Student: The target is the Caulobacter antitoxin ParD1/3/4: MATSVQLTDDLERFARDCVDAGRYDTVTDVVRSALNLMRDVERQRAEFNAMLAAATAEADRDGVFTAEEIFAEIDAKRAGER
The starting binder is: MLSEEEIWDLLDEAEEQLEEAKKTGQAKPFRHYISRLLKKIADENNSPAIVAAMKEIWDKVEEAVEEEQ

Co-folded model of the target and the binder:
Amino acid sequence: MATSVQLTDDLERFARDCVDAGRYDTVTDVVRSALNLMRDVERQRAEFNAMLAAATAEADRDGVFTAEEIFAEIDAKRAGER
Amino acid sequence: MLSEEEIWDLLDEAEEQLEEAKKTGQAKPFRHYISRLLKKIADENNSPAIVAAMKEIWDKVEEAVEEEQ
Repeated sequence: MATSVQLTDDLERFARDCVDAGRYDTVTDVVRSALNLMRDVERQRAEFNAMLAAATAEADRDGVFTAEEIFAEIDAKRAGER
Repeated sequence: MLSEEEIWDLLDEAEEQLEEAKKTGQAKPFRHYISRLLKKIADENNSPAIVAAMKEIWDKVEEAVEEEQ
């Protein structure tokens, strides 16, 4: 399946400048590289948001605690072992 | 079960993830993630070096949450 797109004037100039600088062989390669990057960014974003949503759900289910509570627990353990 | 190498990798990754959370205003939900991560690490390894690194990242997370308010 083939798709064609029309770039705005400023994006066309940018892509042509990239080709003229030798960074890409064609304007098509510039666009392909940009779309691959965007896909990677969106995937990373979705994974990060899923991680944060899971952490929030765990806090809602099990309660909120802070690292200060963790550090205090370590100190209390060591004091009790004396 | 976490090896020490895995723990340092997780803490390094958490530093990078904090910068992402700051860019998108998600420091509060990120704090939930970090507190649970630090609990998991502390349950397996609470050596002085690891505890110091955990305290450092926690301070940065709290600063980020305050900056969003």
All structures and binding effects here are computed predictions, not measurements.

Should Y33I+R36S+N46D bind worse than the starting sequence?

Tutor: Yes, it is predicted to be far worse, with no reliable docking. In the starting binder, helix 2 places Y33 against target M51 and pairs R36 with target E58, while loop residue N46 touches target I74 and R78. Shrinking the helix residues may remove needed contact, but no swap is tested alone.

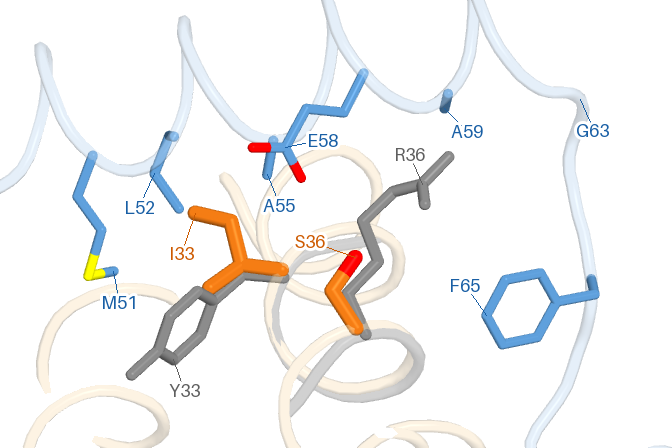
R36S+Y33I overlaid on the starting pose near target M51 and E58, with old side chains gray, new ones orange and target residues blue. Dashes in these pictures mark polar contacts in a single prediction; only those that persist from model to model count as bonds in the text.

Student: How does E20Y+H32I+N45P affect affinity?

Tutor: Predicted affinity increases, making this the parent sequence. On helix 1, Y20 keeps the contact with target F48 and adds Q44; an aromatic ring plausibly suits F48 better than a carboxylate does. I32, on helix 2, keeps only target A55 of the histidine's partners, and loop residue P45 makes no steady contact. The credit cannot be divided.

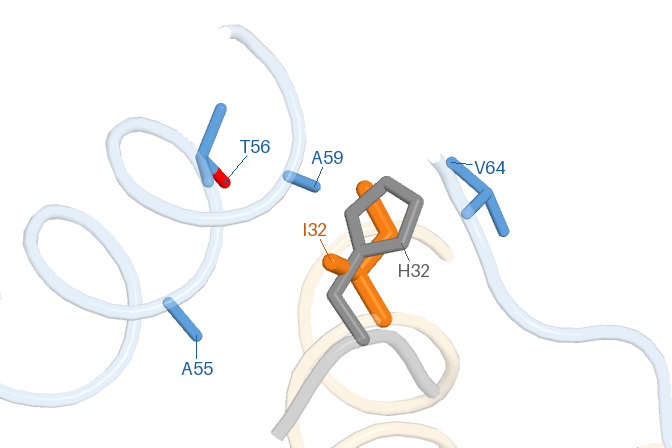
H32I beside target A55, T56, A59 and V64.

Student: Does D43P+K55Y make the binder less sticky?

Tutor: No, it looks equally sticky in the prediction, so the parent sequence stays. P43 removes a negative charge near target E73, but proline can strain helix 2, and these effects may cancel. On helix 3, Y55 rests on target F71 as the lysine does.

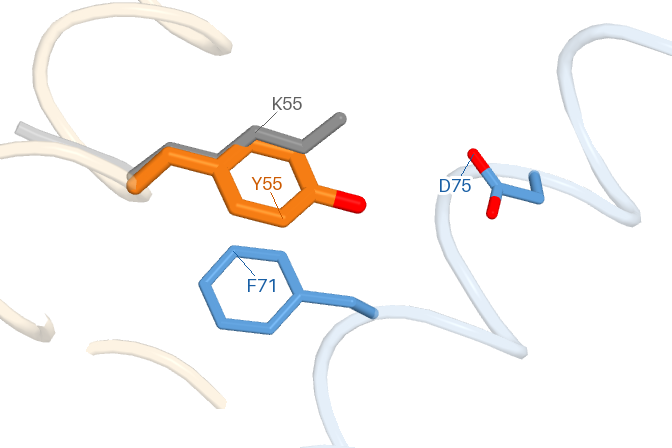
K55Y near target F71 and D75.

Student: R36L+N46L+P48D+W58M: gain, loss or wash?

Tutor: A predicted gain, and all four swaps enter the parent sequence. L36 gives up the arginine's salt bridges to target E58 and D62 but still lies against A55 and E58. L46 reaches target I74, and its backbone hydrogen-bonds to R78. On helix 3, D48 forms a salt bridge with that same arginine, while M58 keeps the contact with target A67. The new contacts around I74 and R78 may explain the gain.

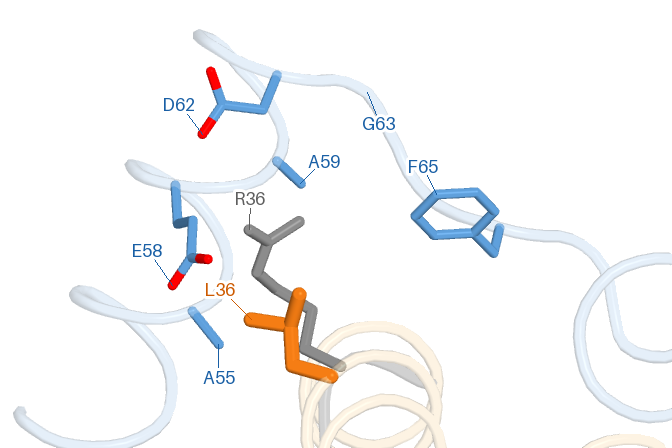
R36L near target A55, E58, D62 and F65.

Student: Does R31I+M54A+K55H weaken or strengthen the grip?

Tutor: Neither: the modelled grip is essentially unchanged, and the parent sequence stands. I31 loses the arginine's hydrogen bond to the backbone of target F65. A54 no longer reaches target I74, but it and H55 both touch F71. Binder L38 also gains contact with F71, perhaps compensating.

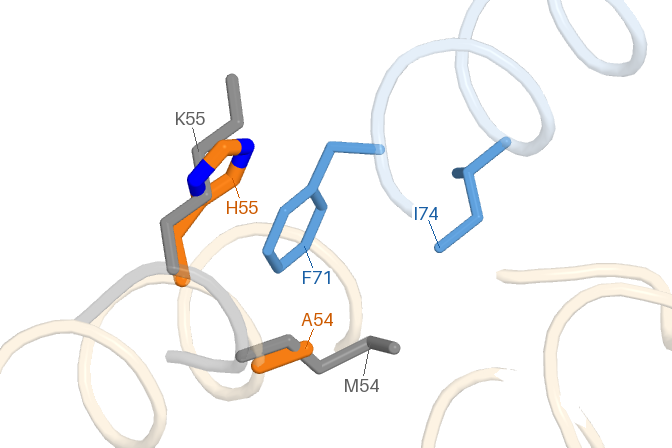
M54A+K55H beside target F71 and I74.

Student: Should A21V+Q26S+K39P+L46W bind worse than the parent sequence?

Tutor: Yes, far worse by prediction, and no convincing complex forms. In the parent sequence, A21 sits against target F48, Q26 hydrogen-bonds to target N49, K39 forms a salt bridge with target E73, and L46 covers target I74. Proline removes that charge and probably disrupts helix 2, though any of the four could contribute.

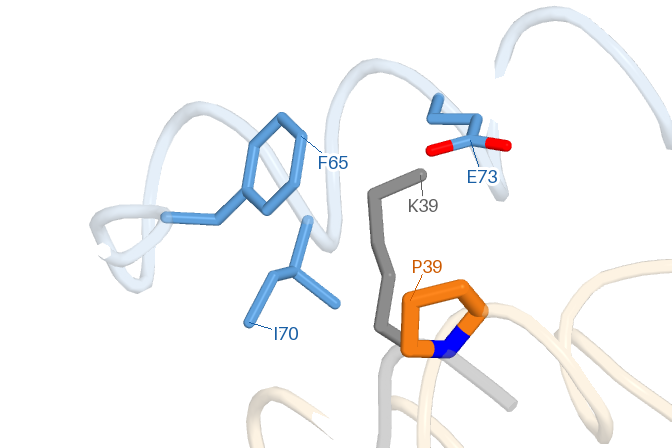
K39P overlaid on the parent pose near target F65, I70 and E73.

Student: What does P29I+E62A do to affinity?

Tutor: It has no discernible predicted effect, so neither swap is kept. I29, early in helix 2, meets target L52 just as the proline does, suggesting either nonpolar side chain serves. Binder E62 only grazes target A67, so alanine has little to lose.

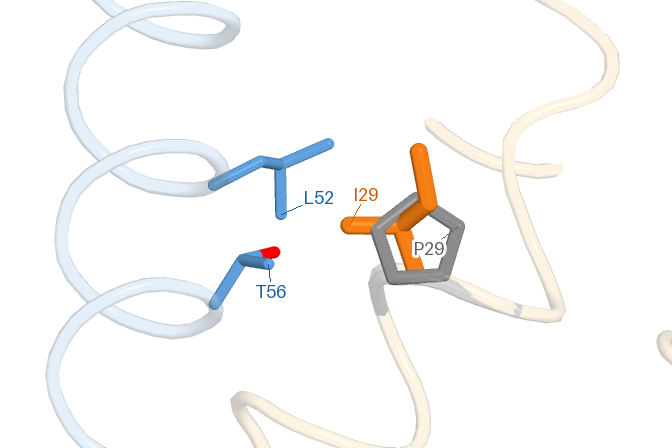
P29I beside target L52 and T56.

Student: Is the binder less sticky with Y20Q+D48W?

Tutor: Yes, it is expected to be far less sticky, with no dependable binding position. Q20 removes the ring lying against target F48, and W48 removes the charge paired with target R78. These contacts lie at opposite ends of the interface, and either loss could matter.

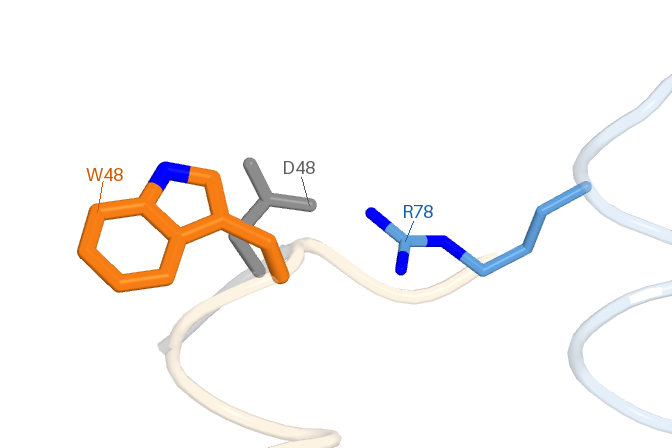
D48W overlaid on the parent pose near target R78.

Student: Is P29D+F30W a gain, a loss or a wash?

Tutor: A computed loss. On helix 2, W30 keeps the phenylalanine's contacts with target F48 and L52 and adds M51. D29 still touches target L52, but puts a charge against a greasy side chain, which may be costly. Binder D43 also trades its salt bridge with target K77 for a backbone hydrogen bond.

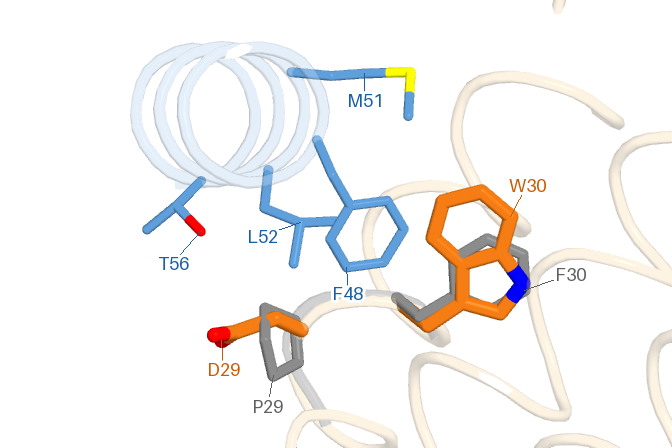
F30W+P29D near target F48, M51 and L52.

Student: Does Y20F+S35P+E62R tighten or loosen the grip?

Tutor: It loosens the predicted grip greatly, leaving the docking uncertain. F20 keeps a ring of the kind that meets target F48, and E62 has little contact to lose. I suspect P35: it removes the serine's hydrogen bond to the backbone of target F65 and puts proline in the middle of helix 2.

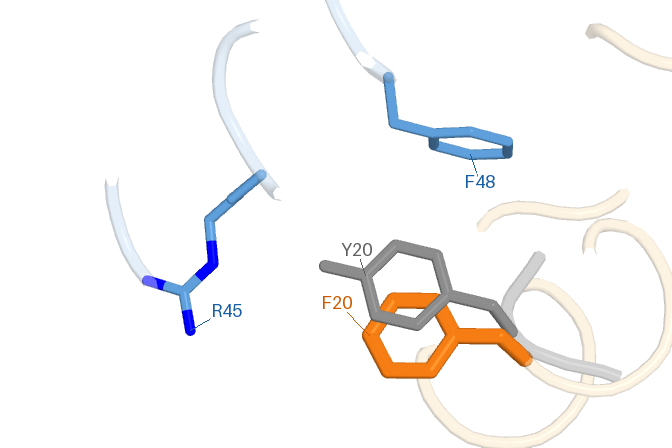
Y20F overlaid on the parent pose near target R45 and F48.

Student: Should Q17G+S35L bind worse than the parent sequence?

Tutor: No, it should bind better according to the prediction, and it becomes the parent sequence. On helix 1, G17 gives up most of the glutamine's contact with target F48. L35 exchanges the serine's hydrogen bond for nonpolar contact with target V64 and A67, and binder L36 now reaches V64 too. That hydrophobic cover is the likelier cause, although the swaps come together.

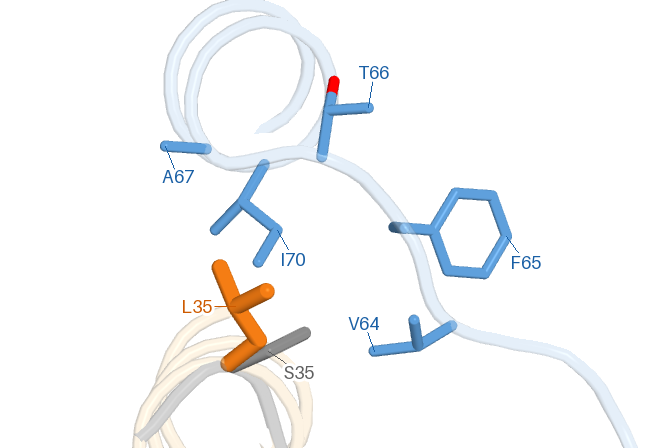
S35L beside target V64, F65 and A67.

Student: How does affinity respond to Q26F+Y33I?

Tutor: Predicted affinity falls sharply. F26, on helix 2, still touches target F48 and L52 but cannot make the glutamine's hydrogen bond to N49. I33 keeps target M51 and A55 and adds L52, while binder F30 loses M51. The missing hydrogen bond may matter, but Y33I also appears in the first variant, so losing the tyrosine is suspect too.

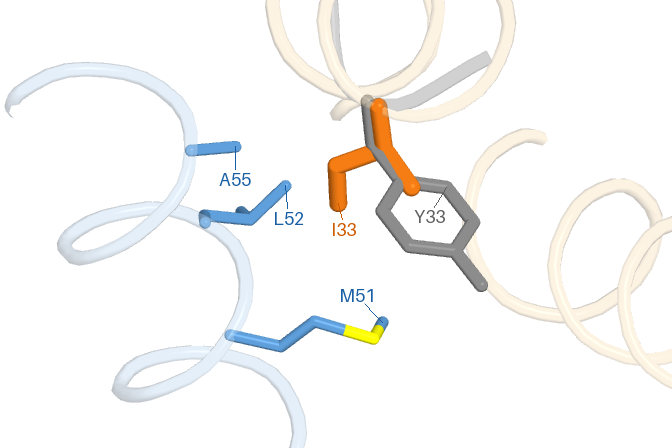
Y33I beside target M51, L52 and A55.

Student: Does A21L+P45Y+M58F reduce stickiness?

Tutor: Yes, the modelled binder is less sticky. Despite its size, L21 only brushes target F48, which the alanine contacts well. F58 keeps target A67 but loses F71, and Y45 picks up target E81. Binder Q26 and Y33 also lose contacts, so the bulkier side chains may shift the fit.

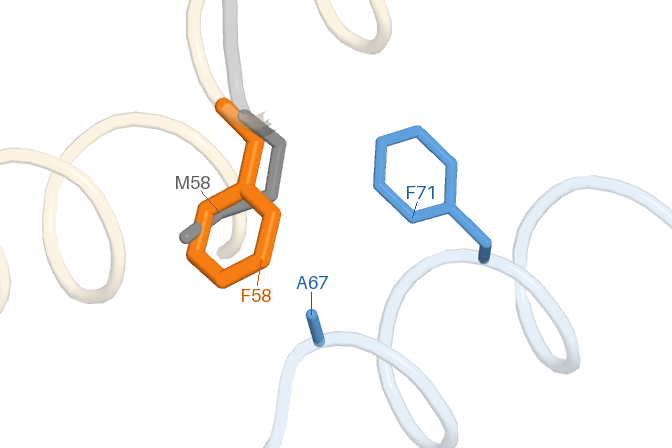
M58F near target A67 and F71.

Student: Gain, loss or wash for L35Y+L38F+K55L?

Tutor: A large predicted loss, with no trustworthy complex. In the parent sequence, L35 fits against target V64 and A67, L38 against target I70 and F71, and K55 against F71. Two rings on this face of helix 2 may crowd the fit. Position 55 tolerates tyrosine and histidine in earlier variants, making it a weaker suspect.

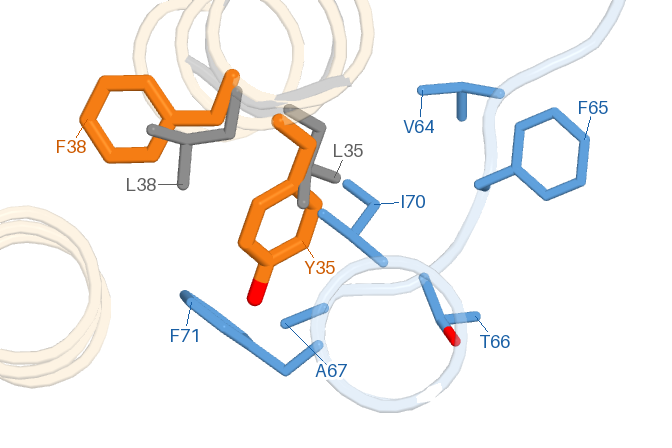
L35Y+L38F overlaid on the parent pose near target V64, A67, I70 and F71.

Student: Is the grip weaker or stronger with L46A+M58I?

Tutor: It is essentially unchanged in the prediction, so the parent sequence stays. A46 loses the leucine's contact with target I74, and I58 keeps target F71 but loses A67. Binder V51 switches from target R78 to F71. Neither original side chain seems indispensable.

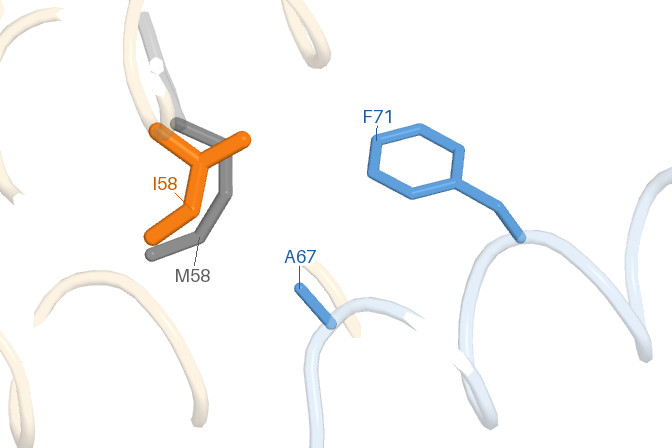
M58I near target A67 and F71.

Student: Should P29G+I32E+L38D+M58L bind worse than the parent sequence?

Tutor: Yes, predicted binding is far worse. G29 nearly loses target L52, and L58 only skims target A67 and F71. E32 makes little contact, much like the isoleucine. D38 loses target F71 and sets a charge against nonpolar I70, which is probably costly, though the blame cannot be separated.

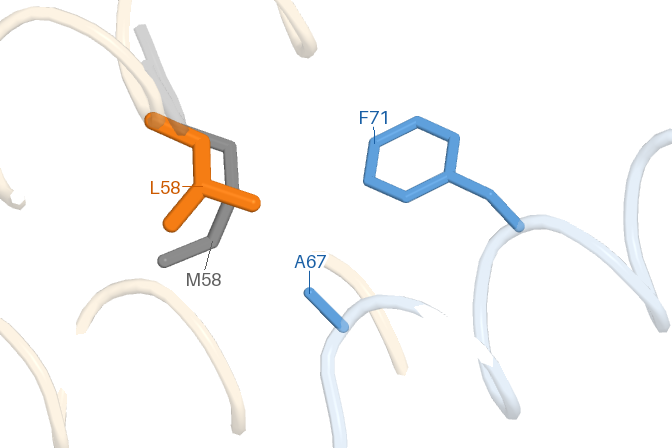
M58L near target A67 and F71.

Student: Which design comes out best overall?

Tutor: The one carrying Q17G+E20Y+I32's swap from histidine, together with S35L+R36L+N45P+N46L+P48D+W58M. It is predicted to bind far better than the start, with a confidently modelled interface.

Its sequence is: MLSEEEIWDLLDEAEEGLEYAKKTGQAKPFRIYILLLLKKIADEPLSDAIVAAMKEIMDKVEEAVEEEQ

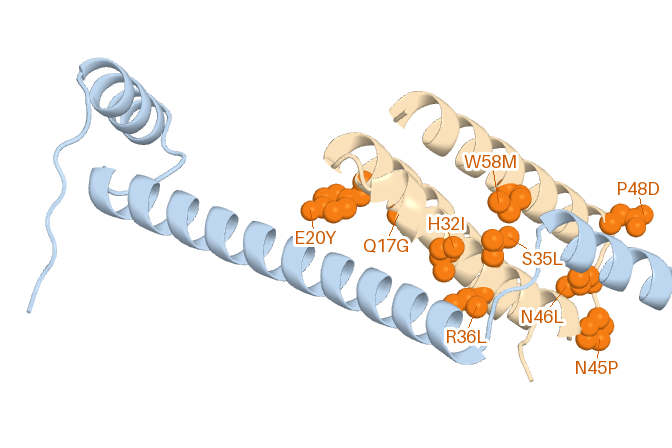
The final complex, with the target pale blue, the binder pale orange and side chains that differ from the start shown as orange spheres.

Student: What does this target want from a binder?

Tutor: The predictions favor nonpolar cover over two patches, though swaps made in groups leave individual preferences tentative. Target F48, M51, L52 and A55 are met by aromatic binder residues at 20, 30 and 33, a small alanine at 21, and proline or isoleucine at 29. Target V64, A67, I70, F71 and I74 are met by leucines at 35, 36 and 38, with methionine or isoleucine at 58. Binder positions 54 and 55 appear more forgiving.

Around those patches, the predictions favor keeping polar partners: binder Q26 for target N49, K39 for target E73, and D48 for target R78. They argue against prolines at binder 35 or 39, acidic residues at 29 or 38, and extra bulk at 21 or rings at 35 and 38.